The surface covered by this binder, on a phosphate ABC transporter substrate-binding protein from Pseudoalteromonas, consisted mostly of helices and the short loops beside them. It mixed hydrophobic and aromatic side chains with glutamines and positively charged residues. Every structure and binding effect described here came from a prediction model, so each is a plausible estimate and none is a measurement.

Target sequence: MKNFTKAIFLFSFIIPTSFAQENIWVITQKLSSEIKLSKQEVRQIYLGININLTDTITSSATTLSSSHQIRSIFNAQVIGLTESRLQSYWAHMRFSGRTKPPKEYPTINSLLKHLEATKGSIGYVPADTELPDNLIVIYPEN

Starting design, a 65-residue minibinder: MERLIFILEAASRGNPEALLFLAAAHQSGDDDDEEYFDVLTQFLKNADDEQIKALDKAFDAVESQ

The two are predicted to dock like this:
Amino acid sequence: MKNFTKAIFLFSFIIPTSFAQENIWVITQKLSSEIKLSKQEVRQIYLGININLTDTITSSATTLSSSHQIRSIFNAQVIGLTESRLQSYWAHMRFSGRTKPPKEYPTINSLLKHLEATKGSIGYVPADTELPDNLIVIYPEN
Amino acid sequence: MERLIFILEAASRGNPEALLFLAAAHQSGDDDDEEYFDVLTQFLKNADDEQIKALDKAFDAVESQ
């Protein structure tokens, strides 16, 4: 004689919280008007699909060297592609003569120096980075 | 041209066969066909996070054979 006792399962649905945690700031030189980019626009810039920052200023992307941990975080969180897939993408872009990949810098400080010196240049840093006064955060939008 | 537009629209809707096609075309080392690479770049231009995730799964499938 077998008795089945049905226990009421309390289904605790853990609703996945939207990941508002963006550990990465995308930054550029301060301009006369405020500029904000969507994640999609940042992705377009880093894939070499032309986007103007203003009517007269074309963006130019910078990145950290391939050994830098922040680069891997940026690729995964903002671009959404792995390093190997991005390298393959850029190999094809270079082979076809289209656009050049983002210029690489070995350190955050060298990247920041370039951004300070070059209007229209765009880079990324960890969100807790102390920025020079002439650089602004353009992503995330809020 | 009409074939490429169909592939782009299907991939944008998340069609797994169209996404596998784009991932396979990108993965190929001997791809001289700029039209298929152009379709991939057009897909990436306007992709949201879910579309990028779907493409990333297609890359995984192509790499695992």

At the start, the binder's third helix set Phe37 against the target's Tyr89, His92, Met93 and Arg98, and Leu44 against the target's Leu47 and Tyr89. Its fourth helix placed Ile52 by the target's Arg43 and Gly80, while binder residues Asp56, Phe59, Asp60 and Glu63 surrounded the target's Arg85. Each trial made substitutions in the parent sequence, meaning the best design up to that point, and was compared with it.

Trial 1, D56I+E63A, left the predicted affinity about the same. Both acidic residues, in the binder's fourth helix, had formed salt bridges with the target's Arg85. Ile56 instead lay against the target's Arg85, Ser88 and Tyr89, and Ala63 made no consistent contact. The pose shifted, with the binder's Phe37 losing the target's Tyr89, His92 and Met93, and its His26 and Leu40 reaching Met93. New nonpolar contacts may have offset the losses. The parent sequence was kept.

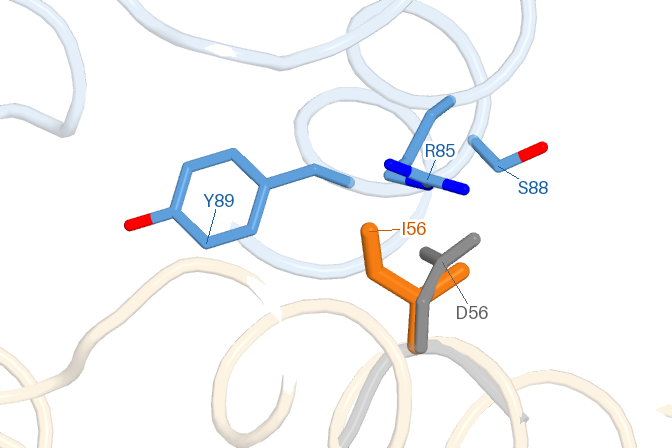
D56I near the target's Arg85, Ser88 and Tyr89, with the old binder laid onto the new pose; in the close-ups, old side chains are gray, new ones orange and target residues blue. Throughout, dashed lines are the polar contacts of just the one model drawn; the text follows the consensus of the predictions, so the two can differ.

Trial 2, F59E, ranked worse. The binder's Phe59 had rested against the target's Arg85, and with glutamate there the model could not place the binder reliably. An acid might seem a natural partner for arginine, but three already surrounded this one, and nonpolar cover for its long side chain was probably more useful.

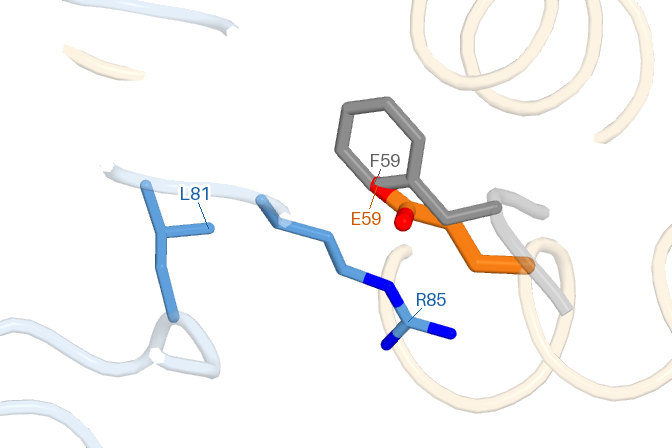
F59E beside the target's Leu81 and Arg85.

In trial 3, L44W, the predicted affinity decreased. Leu44, in the binder's third helix, had sat against the target's Leu47 and Tyr89, whereas the tryptophan variant had no dependable pose. The indole ring is hydrophobic too, but may have been the wrong size and shape for the site.

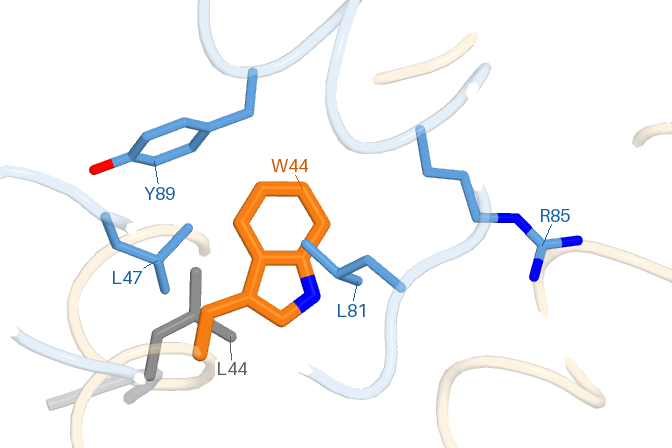
L44W among the target's Leu47, Leu81, Arg85 and Tyr89.

Trial 4, D31N+L44F, was predicted to bind more weakly. The binder's Asp31 had no regular partner on the target, so the loss of Leu44 from beside the target's Leu47 and Tyr89 was the likelier cause. The pose was uncertain, however, and the two substitutions could not be separated.

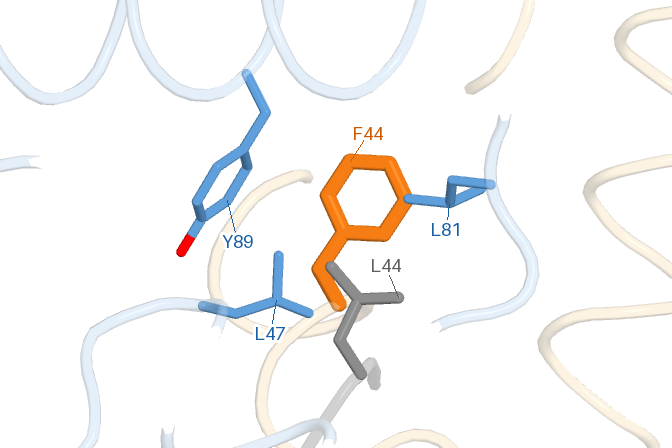
L44F with the target's Leu47, Leu81 and Tyr89.

For trial 5, D31Y+L44W+D56S, the predicted effect was negative. The variant repeated the tryptophan that had ranked worse alone and removed the acid that paired the binder's Asp56 with the target's Arg85. No reliable pose emerged, and little could be learned about Tyr31 or Ser56 individually.

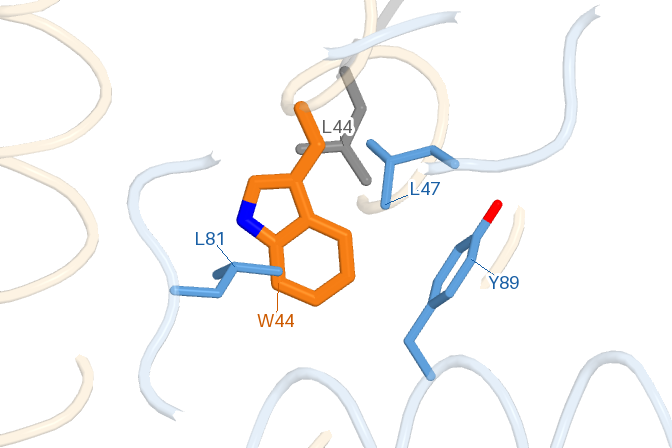
L44W next to the target's Leu47, Leu81 and Tyr89.

Trial 6, F37Y, ranked worse. The binder's Phe37 had nestled among the target's Tyr89, His92, Met93 and Arg98, and adding just a hydroxyl left the binding mode unresolved. That group may have crowded the site or been costly to remove from water.

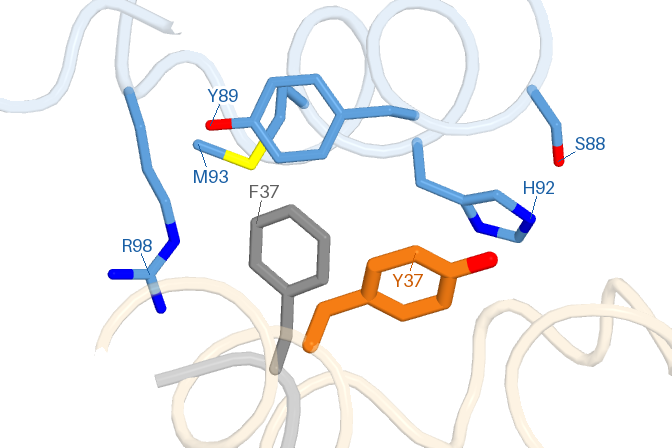
F37Y among the target's Ser88, Tyr89, His92, Met93 and Arg98.

With D38R+L44I, in trial 7, the predicted affinity decreased. The binder's Asp38 had formed a salt bridge with the target's Arg98, which an arginine would be expected to repel. Isoleucine also moved the branch of binder residue 44 closer to the backbone, possibly spoiling its fit against the target's Leu47 and Tyr89. With no trustworthy pose, either explanation remained open, and the starting design was still the parent sequence.

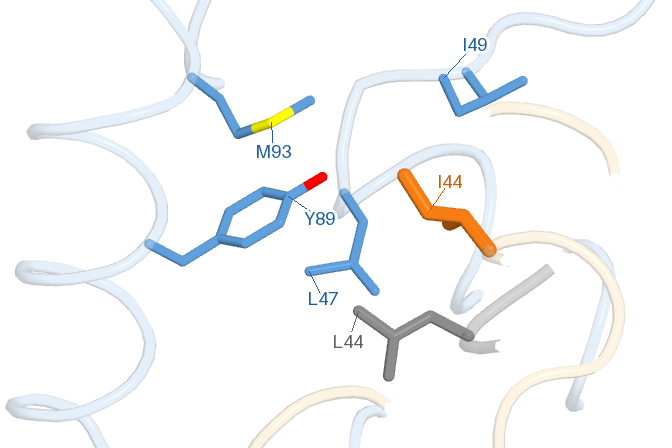
L44I near the target's Leu47, Ile49, Tyr89 and Met93.

Trial 8, H26A+I52M, was predicted to bind much more tightly. His26, in the binder's second helix, had hydrogen-bonded to the backbone of the target's Arg85 and leaned on Ser88 and Tyr89, while Ala26 only grazed the target's Ser88 and His92. The binder's Met52 kept the isoleucine's contacts with the target's Arg43 and Gly80 and also reached Leu81.

Hydrogen bonds appeared from the binder's Ser28, Leu44 and Asn46 to the target's His92, Arg43 and Gln44, respectively, the first two involving backbone atoms. A few contacts went, including the salt bridge from the binder's Asp49 to the target's Arg43. A smaller residue at 26 and a longer, flexible one at 52 may have let the binder settle more snugly, though neither was tested alone. Both entered the parent sequence.

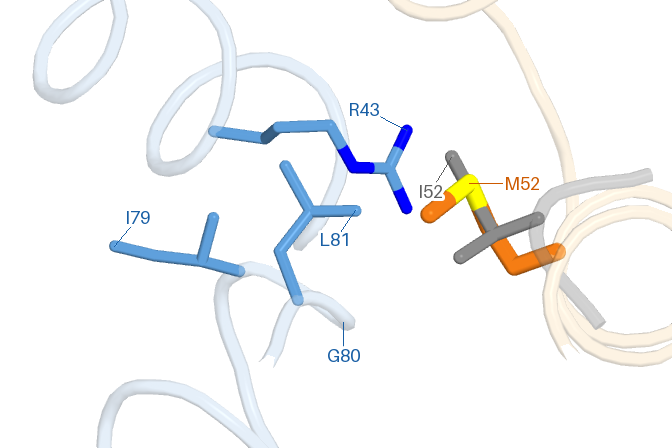
I52M with the target's Arg43, Ile79, Gly80 and Leu81.

Trial 9, S28Y+K45F+A47I, ranked far worse. All three binder positions had made backbone hydrogen bonds with the target: Ser28 with His92, Lys45 with Gln44, and Ala47 with Gln40 and Arg43. Such bonds need a close approach, which bulkier side chains may have prevented, particularly at loop positions 28 and 47. The model found no convincing pose to test that idea.

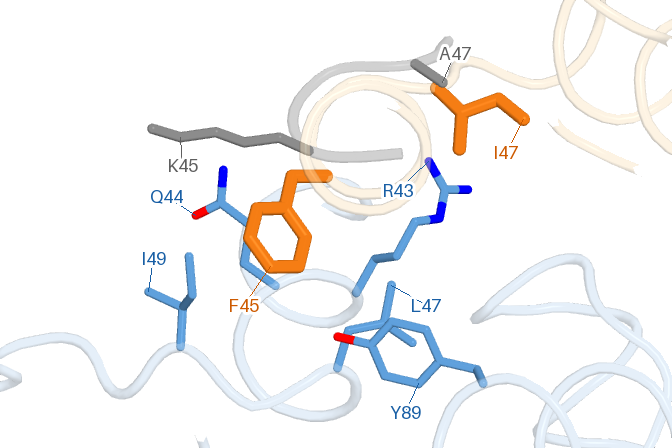
K45F and A47I near the target's Arg43, Gln44, Leu47, Ile49 and Tyr89.

In trial 10, A26V+L44E+E63D, the predicted effect was strongly negative. Binder residue 26 grew beside the target's Ser88 and His92, residue 44 brought a charge to the target's Leu47 and Tyr89, and residue 63 had less reach toward the target's Arg85. Burying glutamate at a hydrophobic site was the most obvious suspect, but the pose was unreliable and the cause was not isolated.

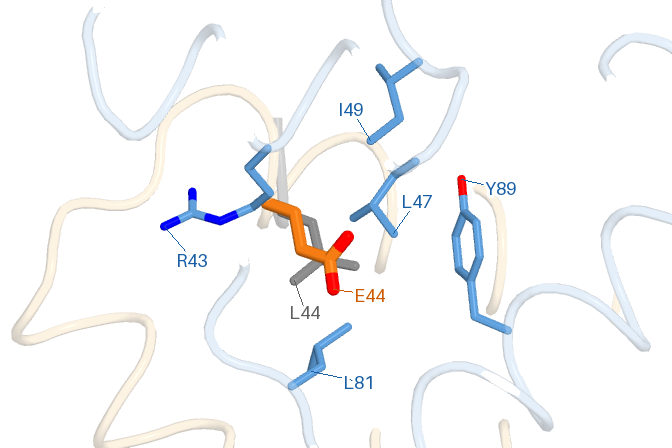
L44E by the target's Arg43, Leu47, Ile49, Leu81 and Tyr89, with the variant laid onto the earlier design's pose.

Trial 11, S12Q+F59L, was predicted to bind much more weakly. Position 12, in the binder's first helix, made no regular target contact before or after, and Leu59 still touched the target's Arg85. The contacts therefore did not explain the drop. Leucine cannot offer arginine an aromatic face, which would fit the F59E result, but an effect of Gln12 could not be excluded.

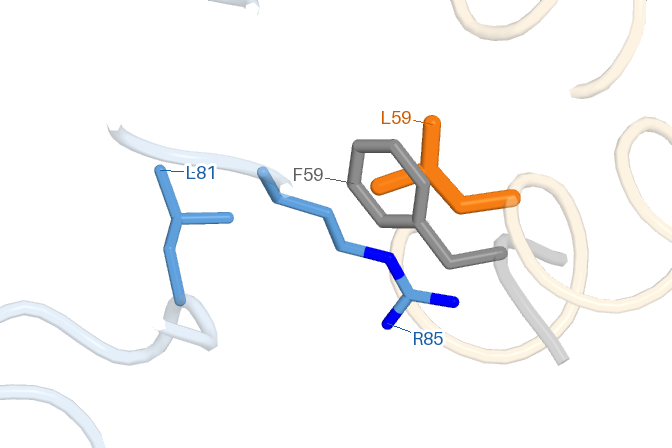
F59L beside the target's Leu81 and Arg85.

In trial 12, M52Y, the predicted affinity decreased sharply. The binder's Tyr52 still met the target's Arg43 but lost Gly80 and Leu81. Backbone hydrogen bonds from the binder's Leu44 and Ala47 to the target's Arg43 also disappeared, and the return of some starting contacts, such as the salt bridge from the binder's Asp49 to that arginine, did not compensate. A rigid ring apparently could not follow the surface as methionine had.

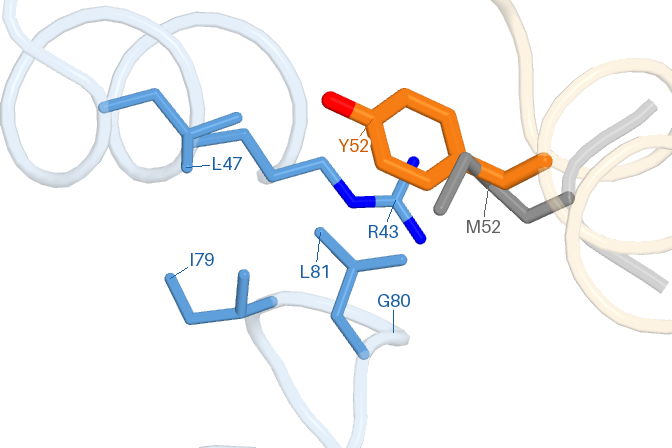
M52Y with the target's Arg43, Leu47, Ile79, Gly80 and Leu81.

Trial 13, D56W, ranked far worse. It removed the salt bridge between the binder's Asp56 and the target's Arg85, and no credible pose remained. Since trial 1 had tolerated losing that charge, tryptophan's bulk was the more plausible problem.

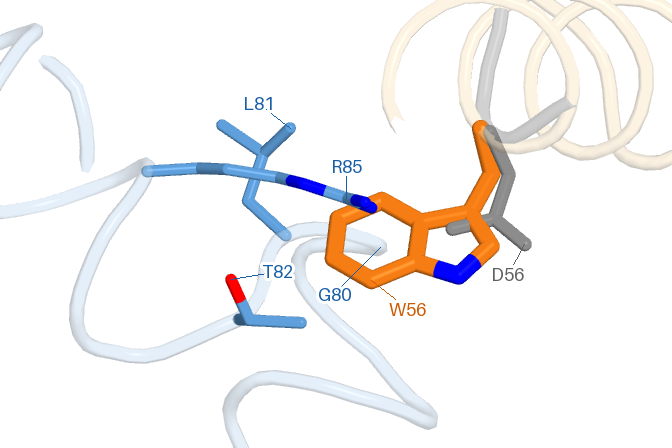
D56W near the target's Gly80, Leu81, Thr82 and Arg85, with the variant laid onto the earlier design's pose.

In trial 14, D56N, the predicted affinity increased. The binder's Asn56 replaced the salt bridge to the target's Arg85 with a hydrogen bond and added another to the backbone of the target's Gly80. Asparagine is about the size of aspartate, but its amide can donate as well as accept hydrogen bonds, which probably let it serve both partners. D56N joined the parent sequence.

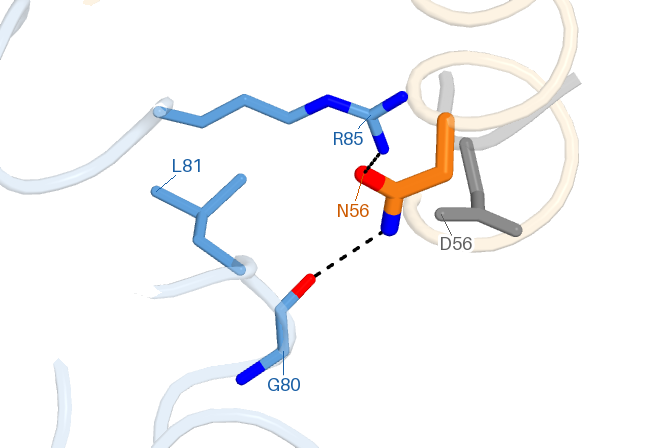
D56N with the target's Gly80, Leu81 and Arg85.

Trial 15, G29L+T41R+K45L, ranked better. In a binder loop, Gly29 had only brushed the target's His92, whereas Leu29 lay against Ala91 and His92. In the binder's third helix, Thr41 had touched the target's Ile49 and Tyr89. Its replacement, Arg41, ran along the target's Tyr89 and Met93 and hydrogen-bonded to Tyr89 and the Leu47 backbone, although it came close to the like charge of the target's Arg98.

The binder's Leu45 kept the lysine's contacts with the target's Gln44 and Ile49, and added Leu47 and a backbone hydrogen bond to Gln40. The binder's Leu44 also reached the target's Leu81, while its Asn46 and Ala47 each lost a hydrogen bond. Wider nonpolar coverage and the arginine's bonds plausibly outweighed the costs, but no single substitution could be credited. All three were carried forward.

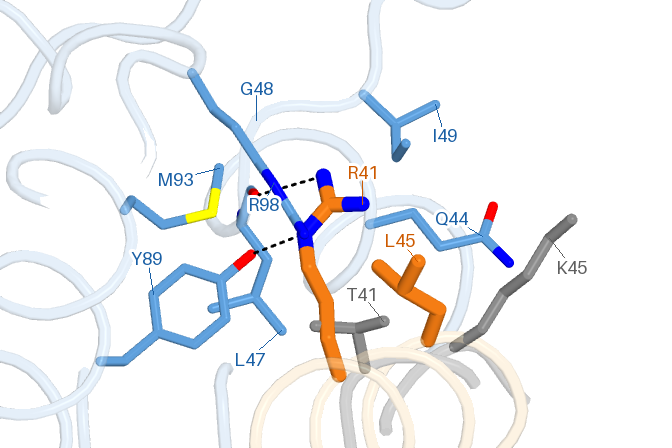
K45L and T41R among the target's Gln44, Leu47, Gly48, Ile49, Tyr89, Met93 and Arg98.

For trial 16, A26F+Y36E, the predicted effect was negative. The binder's Ala26 had by then gained a backbone hydrogen bond to the target's His92. Phe26 instead pressed against the target's Ser88, Tyr89 and His92, and the binder's Leu29 lost the target's Ala91. The ring may have propped this end of the binder away. Binder position 36 had no consistent target contact either way, though glutamate there could have affected the fold.

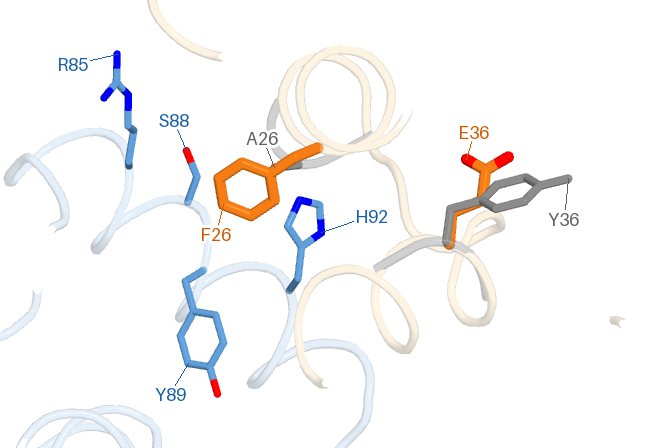
A26F and Y36E, with the target's Arg85, Ser88, Tyr89 and His92.

Trial 17, D30S, ranked about level with the parent sequence. Asp30, in a binder loop, had no lasting contact with the target, and serine only skimmed the target's Phe95. The position seemed too peripheral for this change to matter, and the substitution was not kept.

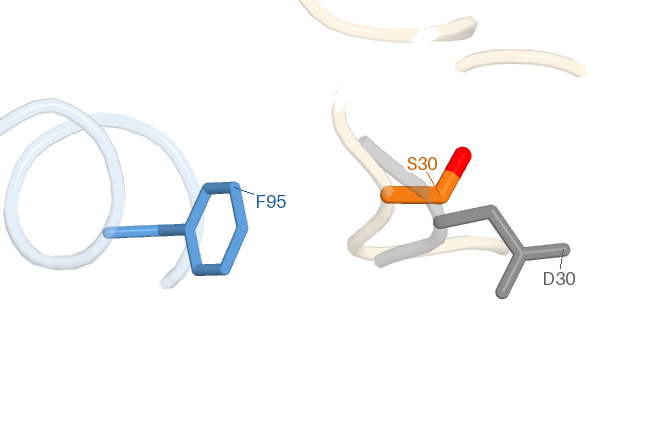
D30S near the target's Phe95.

Trial 18, F37Y+L44D, was predicted to bind much more weakly. The binder's Tyr37 gained a hydrogen bond to the backbone of the target's Tyr89 but lost Met93. Its Asp44 formed a salt bridge with the target's Arg85 and a backbone hydrogen bond with Arg43, giving up the leucine's contacts with Leu47, Leu81 and Tyr89. The binder's Ala26 and Ser28 also lost their bonds to the target's His92. The new polar interactions appeared to be a poor exchange for hydrophobic packing, though the share of each substitution was unknown.

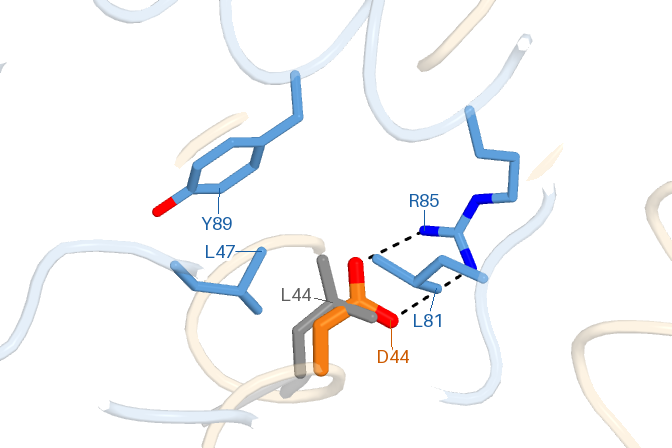
L44D among the target's Leu47, Leu81, Arg85 and Tyr89.

The best design overall came from trial 15 and carried H26A+G29L+T41R+K45L+I52M+D56N. It ranked far better than the start, and its interface was predicted with confidence.

Final design: MERLIFILEAASRGNPEALLFLAAAAQSLDDDDEEYFDVLRQFLLNADDEQMKALNKAFDAVESQ

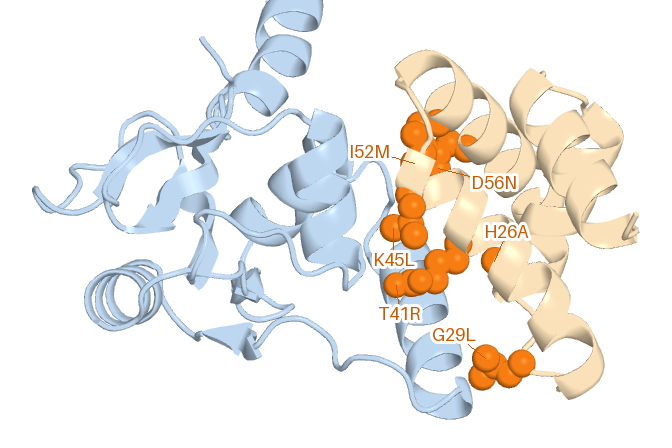
The whole final complex, with the target in pale blue, the binder in pale orange and the side chains that differ from the start as orange spheres.

The predictions favored a closely fitted hydrophobic center, with the binder's Phe37 against the target's Tyr89, His92 and Met93, and its Leu44 against the target's Leu47, Leu81 and Tyr89. Every variant that altered either one ranked worse. Further along, they favored a flexible methionine at binder position 52, over the target's Gly80 and Leu81, and a compact amide at 56, linking the target's Gly80 and Arg85. That arginine was best served by an aromatic residue at binder position 59, with the acids at 60 and 63 alongside. The binder's Asp38 and Asp49 paired with the target's Arg98 and Lys39 at the edges.

Evidence from combined substitutions favored leucines at binder positions 29 and 45 with arginine at 41, and small residues at 26, 28 and 47, where backbone hydrogen bonds engaged the target's His92 and Arg43. The changes to avoid, by these predictions, were large rings at binder positions 44, 52 and 56, a hydroxyl on the ring at 37, and acids at 44 or 59.